Side-chain changes in a nanobody designed against a BlaI/MecI/CopY family regulator

The target is a transcriptional regulator of the BlaI/MecI/CopY family from Actinomycetes, possibly a single domain of the full protein. The site addressed is a surface made of strands and their neighbouring loops and helices. Nothing here has been assayed: all structures and all effects on binding are model predictions.

Target sequence: MFGLGERESAIMDVLWTAERPMKVREVLDSLEGRRLAYTTVMTILDNLHRKEWVQRAMGGLAYRYVPAFSREEAAARALRQVLQASGDPDGALLYFAESATDRESELLRAALGKKQRRS

Starting nanobody: QVQLVESGGGLVQAGGSLRLSCAASRRLPANWSVAWFRQAPGKEREFVAKIFLRYDLPTYGDSVKGRFTISRDKGKNTVYLQMDSLKPEDTAVYYCAAVDRPVNNLSESSFDYWGQGTQVTVSS

Here is the predicted structure of the unmutated complex.
Amino acid sequence: MFGLGERESAIMDVLWTAERPMKVREVLDSLEGRRLAYTTVMTILDNLHRKEWVQRAMGGLAYRYVPAFSREEAAARALRQVLQASGDPDGALLYFAESATDRESELLRAALGKKQRRS
Amino acid sequence: QVQLVESGGGLVQAGGSLRLSCAASRRLPANWSVAWFRQAPGKEREFVAKIFLRYDLPTYGDSVKGRFTISRDKGKNTVYLQMDSLKPEDTAVYYCAAVDRPVNNLSESSFDYWGQGTQVTVSS
Repeated sequence: MFGLGERESAIMDVLWTAERPMKVREVLDSLEGRRLAYTTVMTILDNLHRKEWVQRAMGGLAYRYVPAFSREEAAARALRQVLQASGDPDGALLYFAESATDRESELLRAALGKKQRRS
Repeated sequence: QVQLVESGGGLVQAGGSLRLSCAASRRLPANWSVAWFRQAPGKEREFVAKIFLRYDLPTYGDSVKGRFTISRDKGKNTVYLQMDSLKPEDTAVYYCAAVDRPVNNLSESSFDYWGQGTQVTVSS
């Protein structure tokens, strides 16, 4: 999801759900149904940090991790990547807009109306 | 698009304290990072501290850990650098910098907006 591997996505879901800084142990404990070692979770979090998917700070003796992006921001980044990879981003965007559902059209119209009024 | 203005610099004796302020011309969204850099005469700009605004999450350079504290006031669009236990080697022009994204590369090239700087002089 969002260009992340399955384990990376699961860890990001934990961080987004918690809405607070988390240590490696806390992340591990929240991954019920997955049999990951502490060092594996730590390695994945370090990789996510290098990819700038998370931020971290030392809290006592251990790092605490937070998402760098909200779920909504991550989704918007993924959409832009799909558009840019399409070979014709303008055409893809126009086709999406022309084929938008009623719900999507309402949301887009409201969001674009707000941008125009802010000047 | 964003203007940053530093204040609070001055002359202080070794062991003393100063608090620097960085006022932004508008509210910075949560996905922004704000940092302090410093430049001593004849040296390159050095990273001092950063705050990621979504969580007020601080990062510090090794030379200032335990002595400096970065914080912010959401209501005033202002980021602070509390500098305690000052040493003569802390003498520099201190710059506020900002960027509209999270950053883990703490070089000056990661930041797009810069203030004009405020002088801090620590006498021995």

Numbering is sequential along each chain and follows no antibody scheme. All changes are in the nanobody, and each variant is built on the running best, initially the starting design.

(1) K50->S and R54->V alter CDR2, where K50 hydrogen-bonds to target Q55, and R54 bonds to the backbone of target A68 and forms a salt bridge with E73. Owing to the pair, the predicted complex weakens greatly. No reliable binding geometry emerges. Removing both polar anchors may be responsible, but their shares cannot be separated. Both changes are dropped.

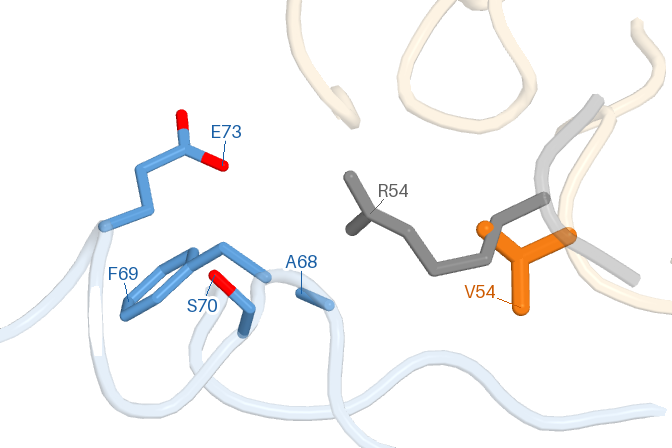
R54->V near target A68, F69, S70 and E73, with the old side chain in gray, the new one in orange and target residues in blue. Throughout, dashed lines are the polar contacts of just the one model drawn; only those that persist from model to model count as bonds in the text.

(2) T59->E replaces a CDR2 threonine that only grazes target R56. Computed scoring places the variant above the running best. The glutamate also just brushes R56, while nanobody L57 gains contact with target V66. An acid near an arginine may be favorable, although no salt bridge appears. The change is kept.

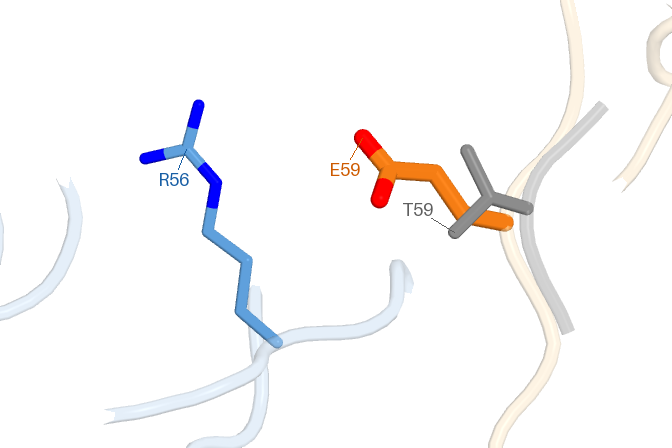
T59->E beside target R56.

(3) S33->N lengthens a CDR1 residue that has no persistent contact with the target. The predicted effect on affinity is beneficial. N33 reaches the edge of target Q55, but nanobody R54 and N104 each lose a hydrogen bond involving backbone, and L57 leaves Q55. These contacts do not account for the gain. The change is carried forward.

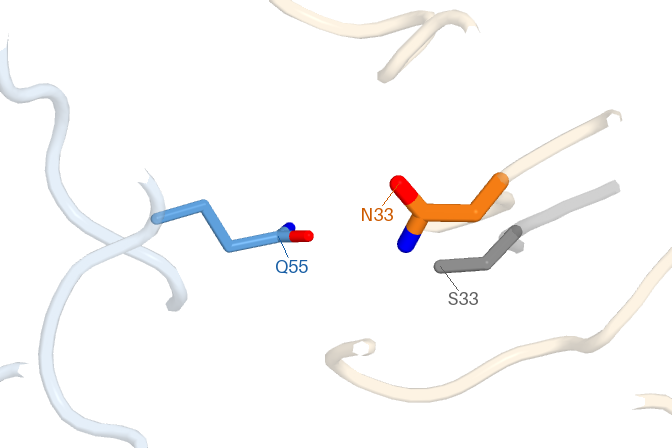
S33->N beside target Q55.

(4) P102->I replaces a CDR3 proline resting against target E52, Q55, A68 and F69. For this variant, the modelled affinity declines. Isoleucine keeps all these partners except F69. Nanobody E59 gains contact with target A57, but V103 loses its backbone bond to target Q55 and N104 moves off target E52. Without the proline ring the loop may settle less well in this context. The change is not kept.

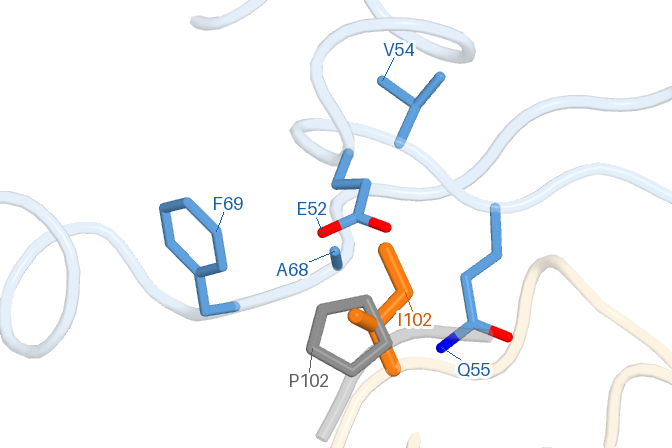
P102->I among target E52, V54, Q55, A68 and F69.

(5) P58->T, P102->I and N104->R are combined. P58 in CDR2 lies at the fringe of target A57, P102 sits as above, and N104 in CDR3 hydrogen-bonds to target H49 and contacts E52. The variant's predicted affinity appears higher than that of the running best. The T58 backbone bonds to target R64, and R104 forms a salt bridge with target E52 and bonds to the R50 backbone. Nanobody N33 takes over from K50 in bonding to target Q55, and R54 engages target P67. Since I102 alone is unfavorable, the new polar links probably contribute, though neither is isolated. All three changes are kept.

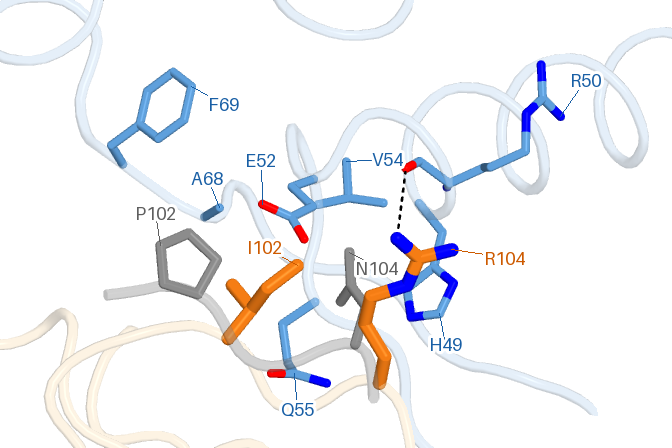
P102->I and N104->R with target H49, R50, E52, V54, Q55, A68 and F69.

(6) R54->K exchanges one basic residue for another. R54 lies along target P67, A68 and F69, bonds to the P67 backbone and pairs with E73. Owing to this change, the modelled complex weakens sharply. Lysine merely skims target S70, and nanobody F52, Y55 and V103 each lose a contact. Positive charge alone is evidently insufficient; the position seems to need a side chain that settles against this loop. R54 stays.

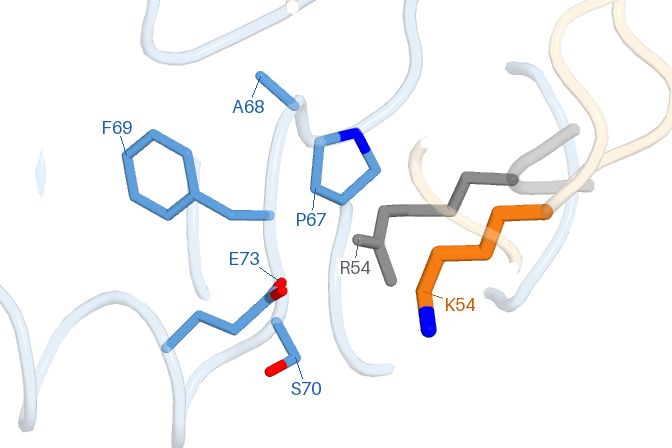
R54->K near target P67, A68, F69, S70 and E73.

(7) Y55->A removes a CDR2 ring that covers target E19, R20, P21, V66 and P67, while R104->F replaces the partner of target E52 and R50. Computed scoring puts the pair far below the running best. The model cannot place the nanobody with confidence. Losing either the broad ring contact or the salt bridge could explain this, and neither change is retained.

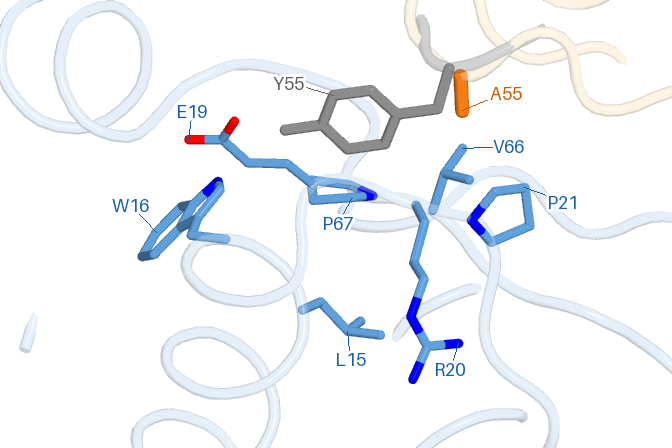
Y55->A, laid onto the earlier design's pose, with target L15, W16, E19, R20, P21, V66 and P67.

(8) F52->Y, T58->S and I102->V are conservative changes. F52 in CDR2 contacts target Q55, V66 and A68, T58 bonds to target R64, and I102 meets target E52, Q55 and A68. The expected effect on affinity is strongly detrimental. Y52 bonds to the target A68 backbone and V103 gains a bond to target H49, but Y52 and V102 no longer pack against A68, and S58 loses the R64 bond. Nanobody R54 also leaves target P67. New hydrogen bonds apparently fail to repay the looser fit. The set is discarded.

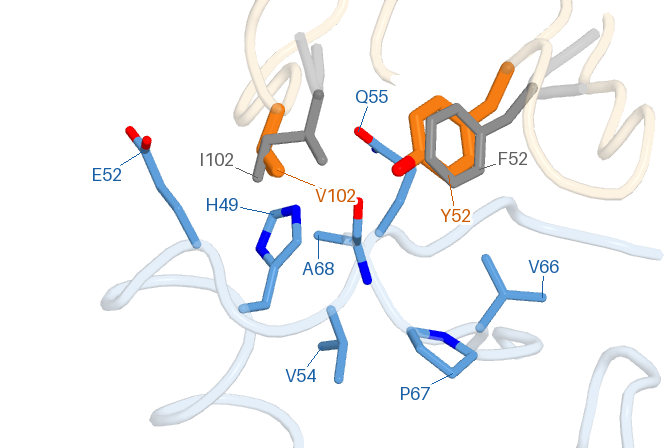
F52->Y and I102->V with target H49, E52, V54, Q55, V66, P67 and A68.

(9) Y55->D, L57->Y and I102->L alter three packing residues. Y55 and I102 sit as described, and L57 in CDR2 nestles among target P21, Q55, R56, A57, R64 and V66. For this variant, the predicted affinity falls steeply. No dependable arrangement is found. An aspartate near target E19 or crowding by Y57 might be the cause, but neither is tested alone. None is kept.

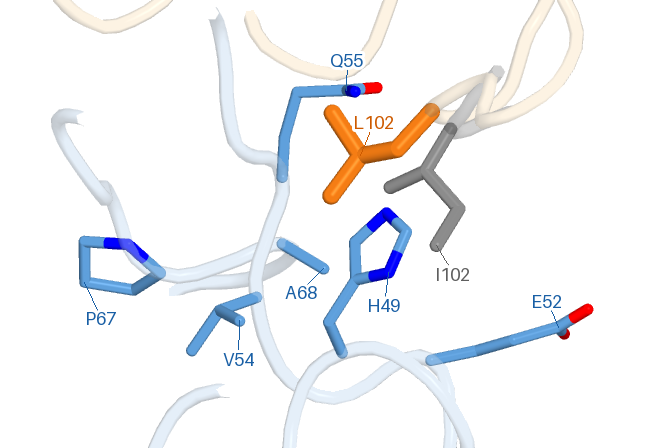
I102->L, laid onto the earlier design's pose, with target H49, E52, V54, Q55, P67 and A68.

(10) R104->W puts an indole in place of the arginine linked to target E52 and the R50 backbone. The computed affinity appears much lower than that of the running best. The binding mode becomes uncertain. Tryptophan cannot form the salt bridge, and its rigid bulk probably suits this polar helix end poorly. R104 stays.

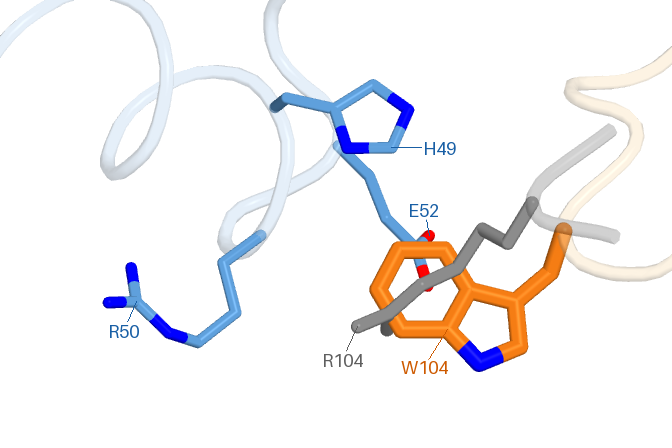
R104->W near target H49, R50 and E52.

(11) A30->S adds a hydroxyl to a CDR1 residue with no regular target partner. With this change, the predicted complex stays about as strong as before. Serine finds no partner either, which likely explains the indifference. The running best keeps A30.

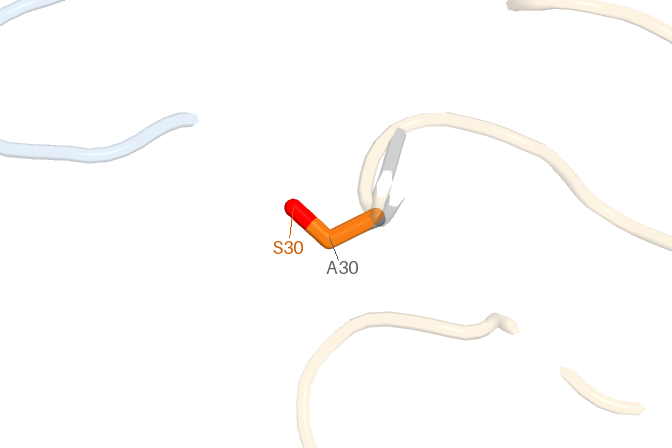
A30->S, with no target residue close enough to be drawn.

(12) R54->L replaces the arginine that contacts target P67, A68, F69 and E73, and S110->E alters a CDR3 residue with no lasting target contact. Computed scoring ranks the pair above the running best. L54 gives up the salt bridge and hydrogen bond but lies against target P67 and F69, while E110 remains unengaged. Nanobody I102 gains target V54, and Y55 loses target P21. Nonpolar packing at position 54 can apparently substitute for the ion pair, though an indirect contribution from E110 is possible. Both are carried forward.

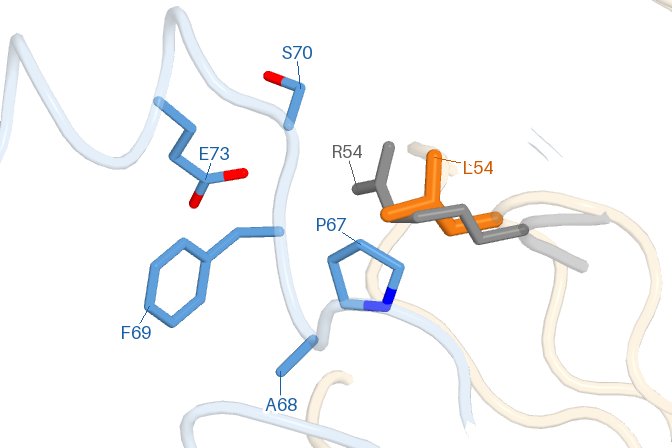
R54->L near target P67, A68, F69, S70 and E73.

(13) Y55->E replaces the ring now spanning target E19, R20, V66 and P67. The predicted effect on affinity is severely detrimental. The model yields no trustworthy complex. Glutamate probably cannot cover the nonpolar V66 and P67, and may be repelled by E19 despite the nearby R20. Y55 stays.

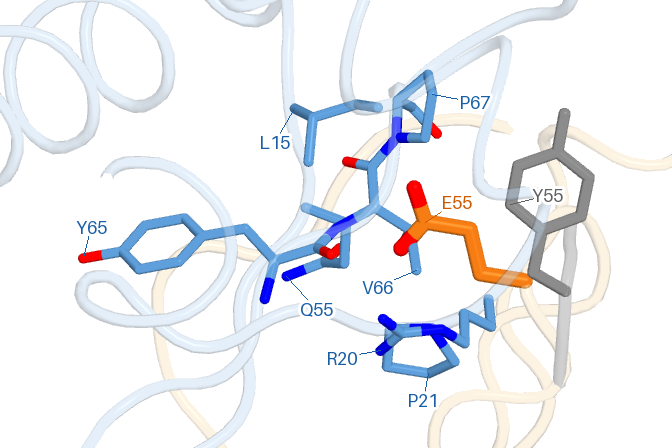
Y55->E, laid onto the earlier design's pose, with target L15, R20, P21, Q55, Y65, V66 and P67.

(14) L57->F enlarges the residue lying between target P21 and the strands, and R104->N restores the original residue in place of the partner of target E52 and R50. For this variant, the expected affinity declines. F57 keeps the leucine's partners, but N104 only skirts target H49. Nanobody T58 and E59 lose their bonds to target R64 and M58, and nanobody R27 approaches the like-charged target R118. The lost polar links plausibly explain the drop. Neither change is kept.

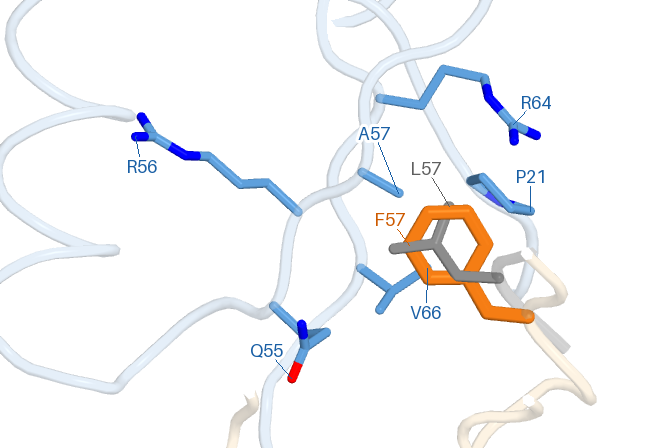
L57->F among target P21, Q55, R56, A57, R64 and V66.

(15) F52->Q and Y55->K replace two CDR2 rings, which together cover target E19, R20, Q55 and V66 to A68. The modelled affinity appears far lower than that of the running best. No convincing placement remains. Flexible polar chains are likely poor substitutes on this partly nonpolar surface, and both are rejected.

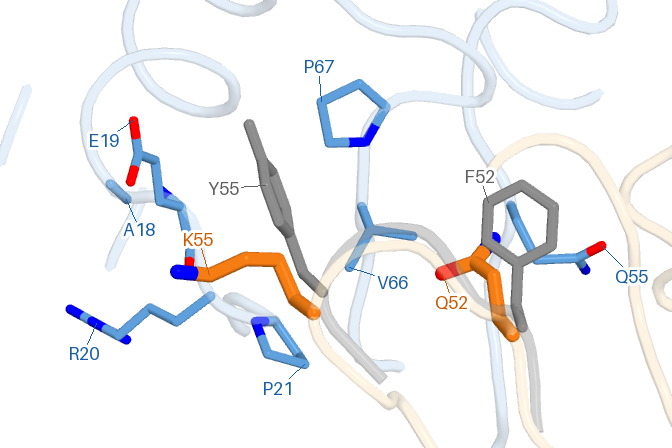
Y55->K and F52->Q, laid onto the earlier design's pose, with target A18, E19, R20, P21, Q55, V66 and P67.

(16) F52->M replaces the ring on target Q55, V66 and A68, and R104->K the arginine on target E52 and R50. Owing to these changes, the predicted complex weakens. M52 misses V66, and K104 keeps the salt bridge but not the R50 bond. Nanobody Y55 gains a bond to the target W16 backbone, while E59 and I102 each lose a contact. Each substitute seems to do only part of the original's job, so the running best stands.

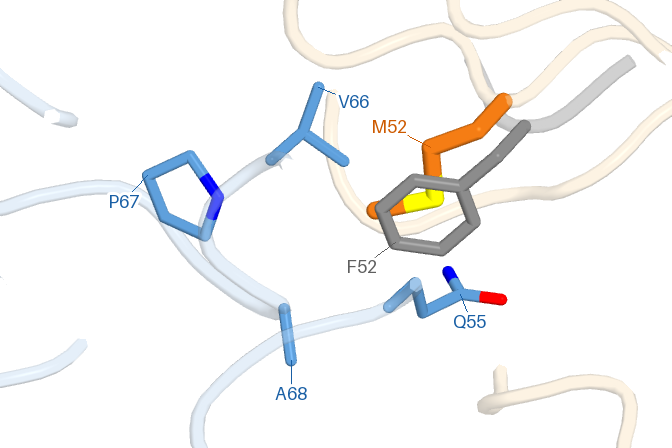
F52->M with target Q55, V66, P67 and A68.

(17) N31->L alters a CDR1 residue at the margin of target A68, E73 and R77. It comes with Y55->F and R104->I, which remove the hydroxyl from the ring on target E19, R20, V66 and P67, and the charge facing target E52. Computed scoring sets the variant far below the running best. The nanobody binds in a different orientation: L31 meets target Q55 and A68, F55 keeps only E19 and R20, and I104 drifts toward target M58. Loss of the E52 anchor may permit this shift, but no change is isolated. None is kept.

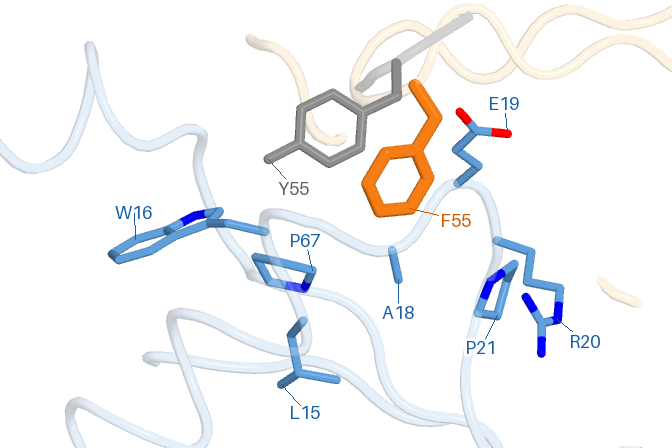
Y55->F, with the old binder laid onto the new pose, near target L15, W16, A18, E19, R20, P21 and P67.

The best design overall is variant 12, which carries S33->N, R54->L, P58->T, T59->E, P102->I, N104->R and S110->E. It is predicted to bind far better than the starting design, with a confidently modelled interface.

Final nanobody: QVQLVESGGGLVQAGGSLRLSCAASRRLPANWNVAWFRQAPGKEREFVAKIFLLYDLTEYGDSVKGRFTISRDKGKNTVYLQMDSLKPEDTAVYYCAAVDRIVRNLSESEFDYWGQGTQVTVSS

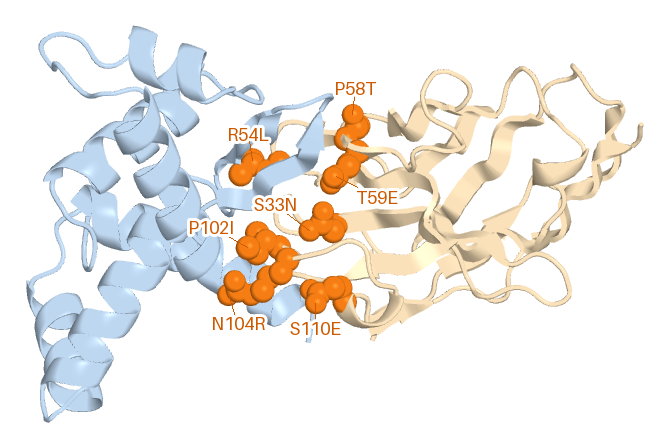
The final complex, with the target in pale blue, the binder in pale orange and side chains that differ from the start as orange spheres.

Against this target, the predictions favor a packed CDR2 core flanked by polar links. The core has phenylalanine at nanobody position 52 over target Q55, V66 and A68, leucine at 54 on P67 and F69, tyrosine at 55 across E19, R20, V66 and P67, and leucine at 57 against P21 and the strands. Isoleucine at 102 adds packing near target V54 and A68, but is favored only in combination with T58 and R104. Among the polar links, arginine at 104 reaches both target E52 and the R50 backbone, N33 and the V103 backbone hold target Q55, and T58 and E59 bond to target R64 and M58.

The predictions disfavor lysine at 54, glutamate at 55 and tryptophan at 104, each tested alone. More broadly, every variant that replaces F52, Y55, L57 or R104 is predicted to bind less well, although most carry several changes, so those preferences are less certain.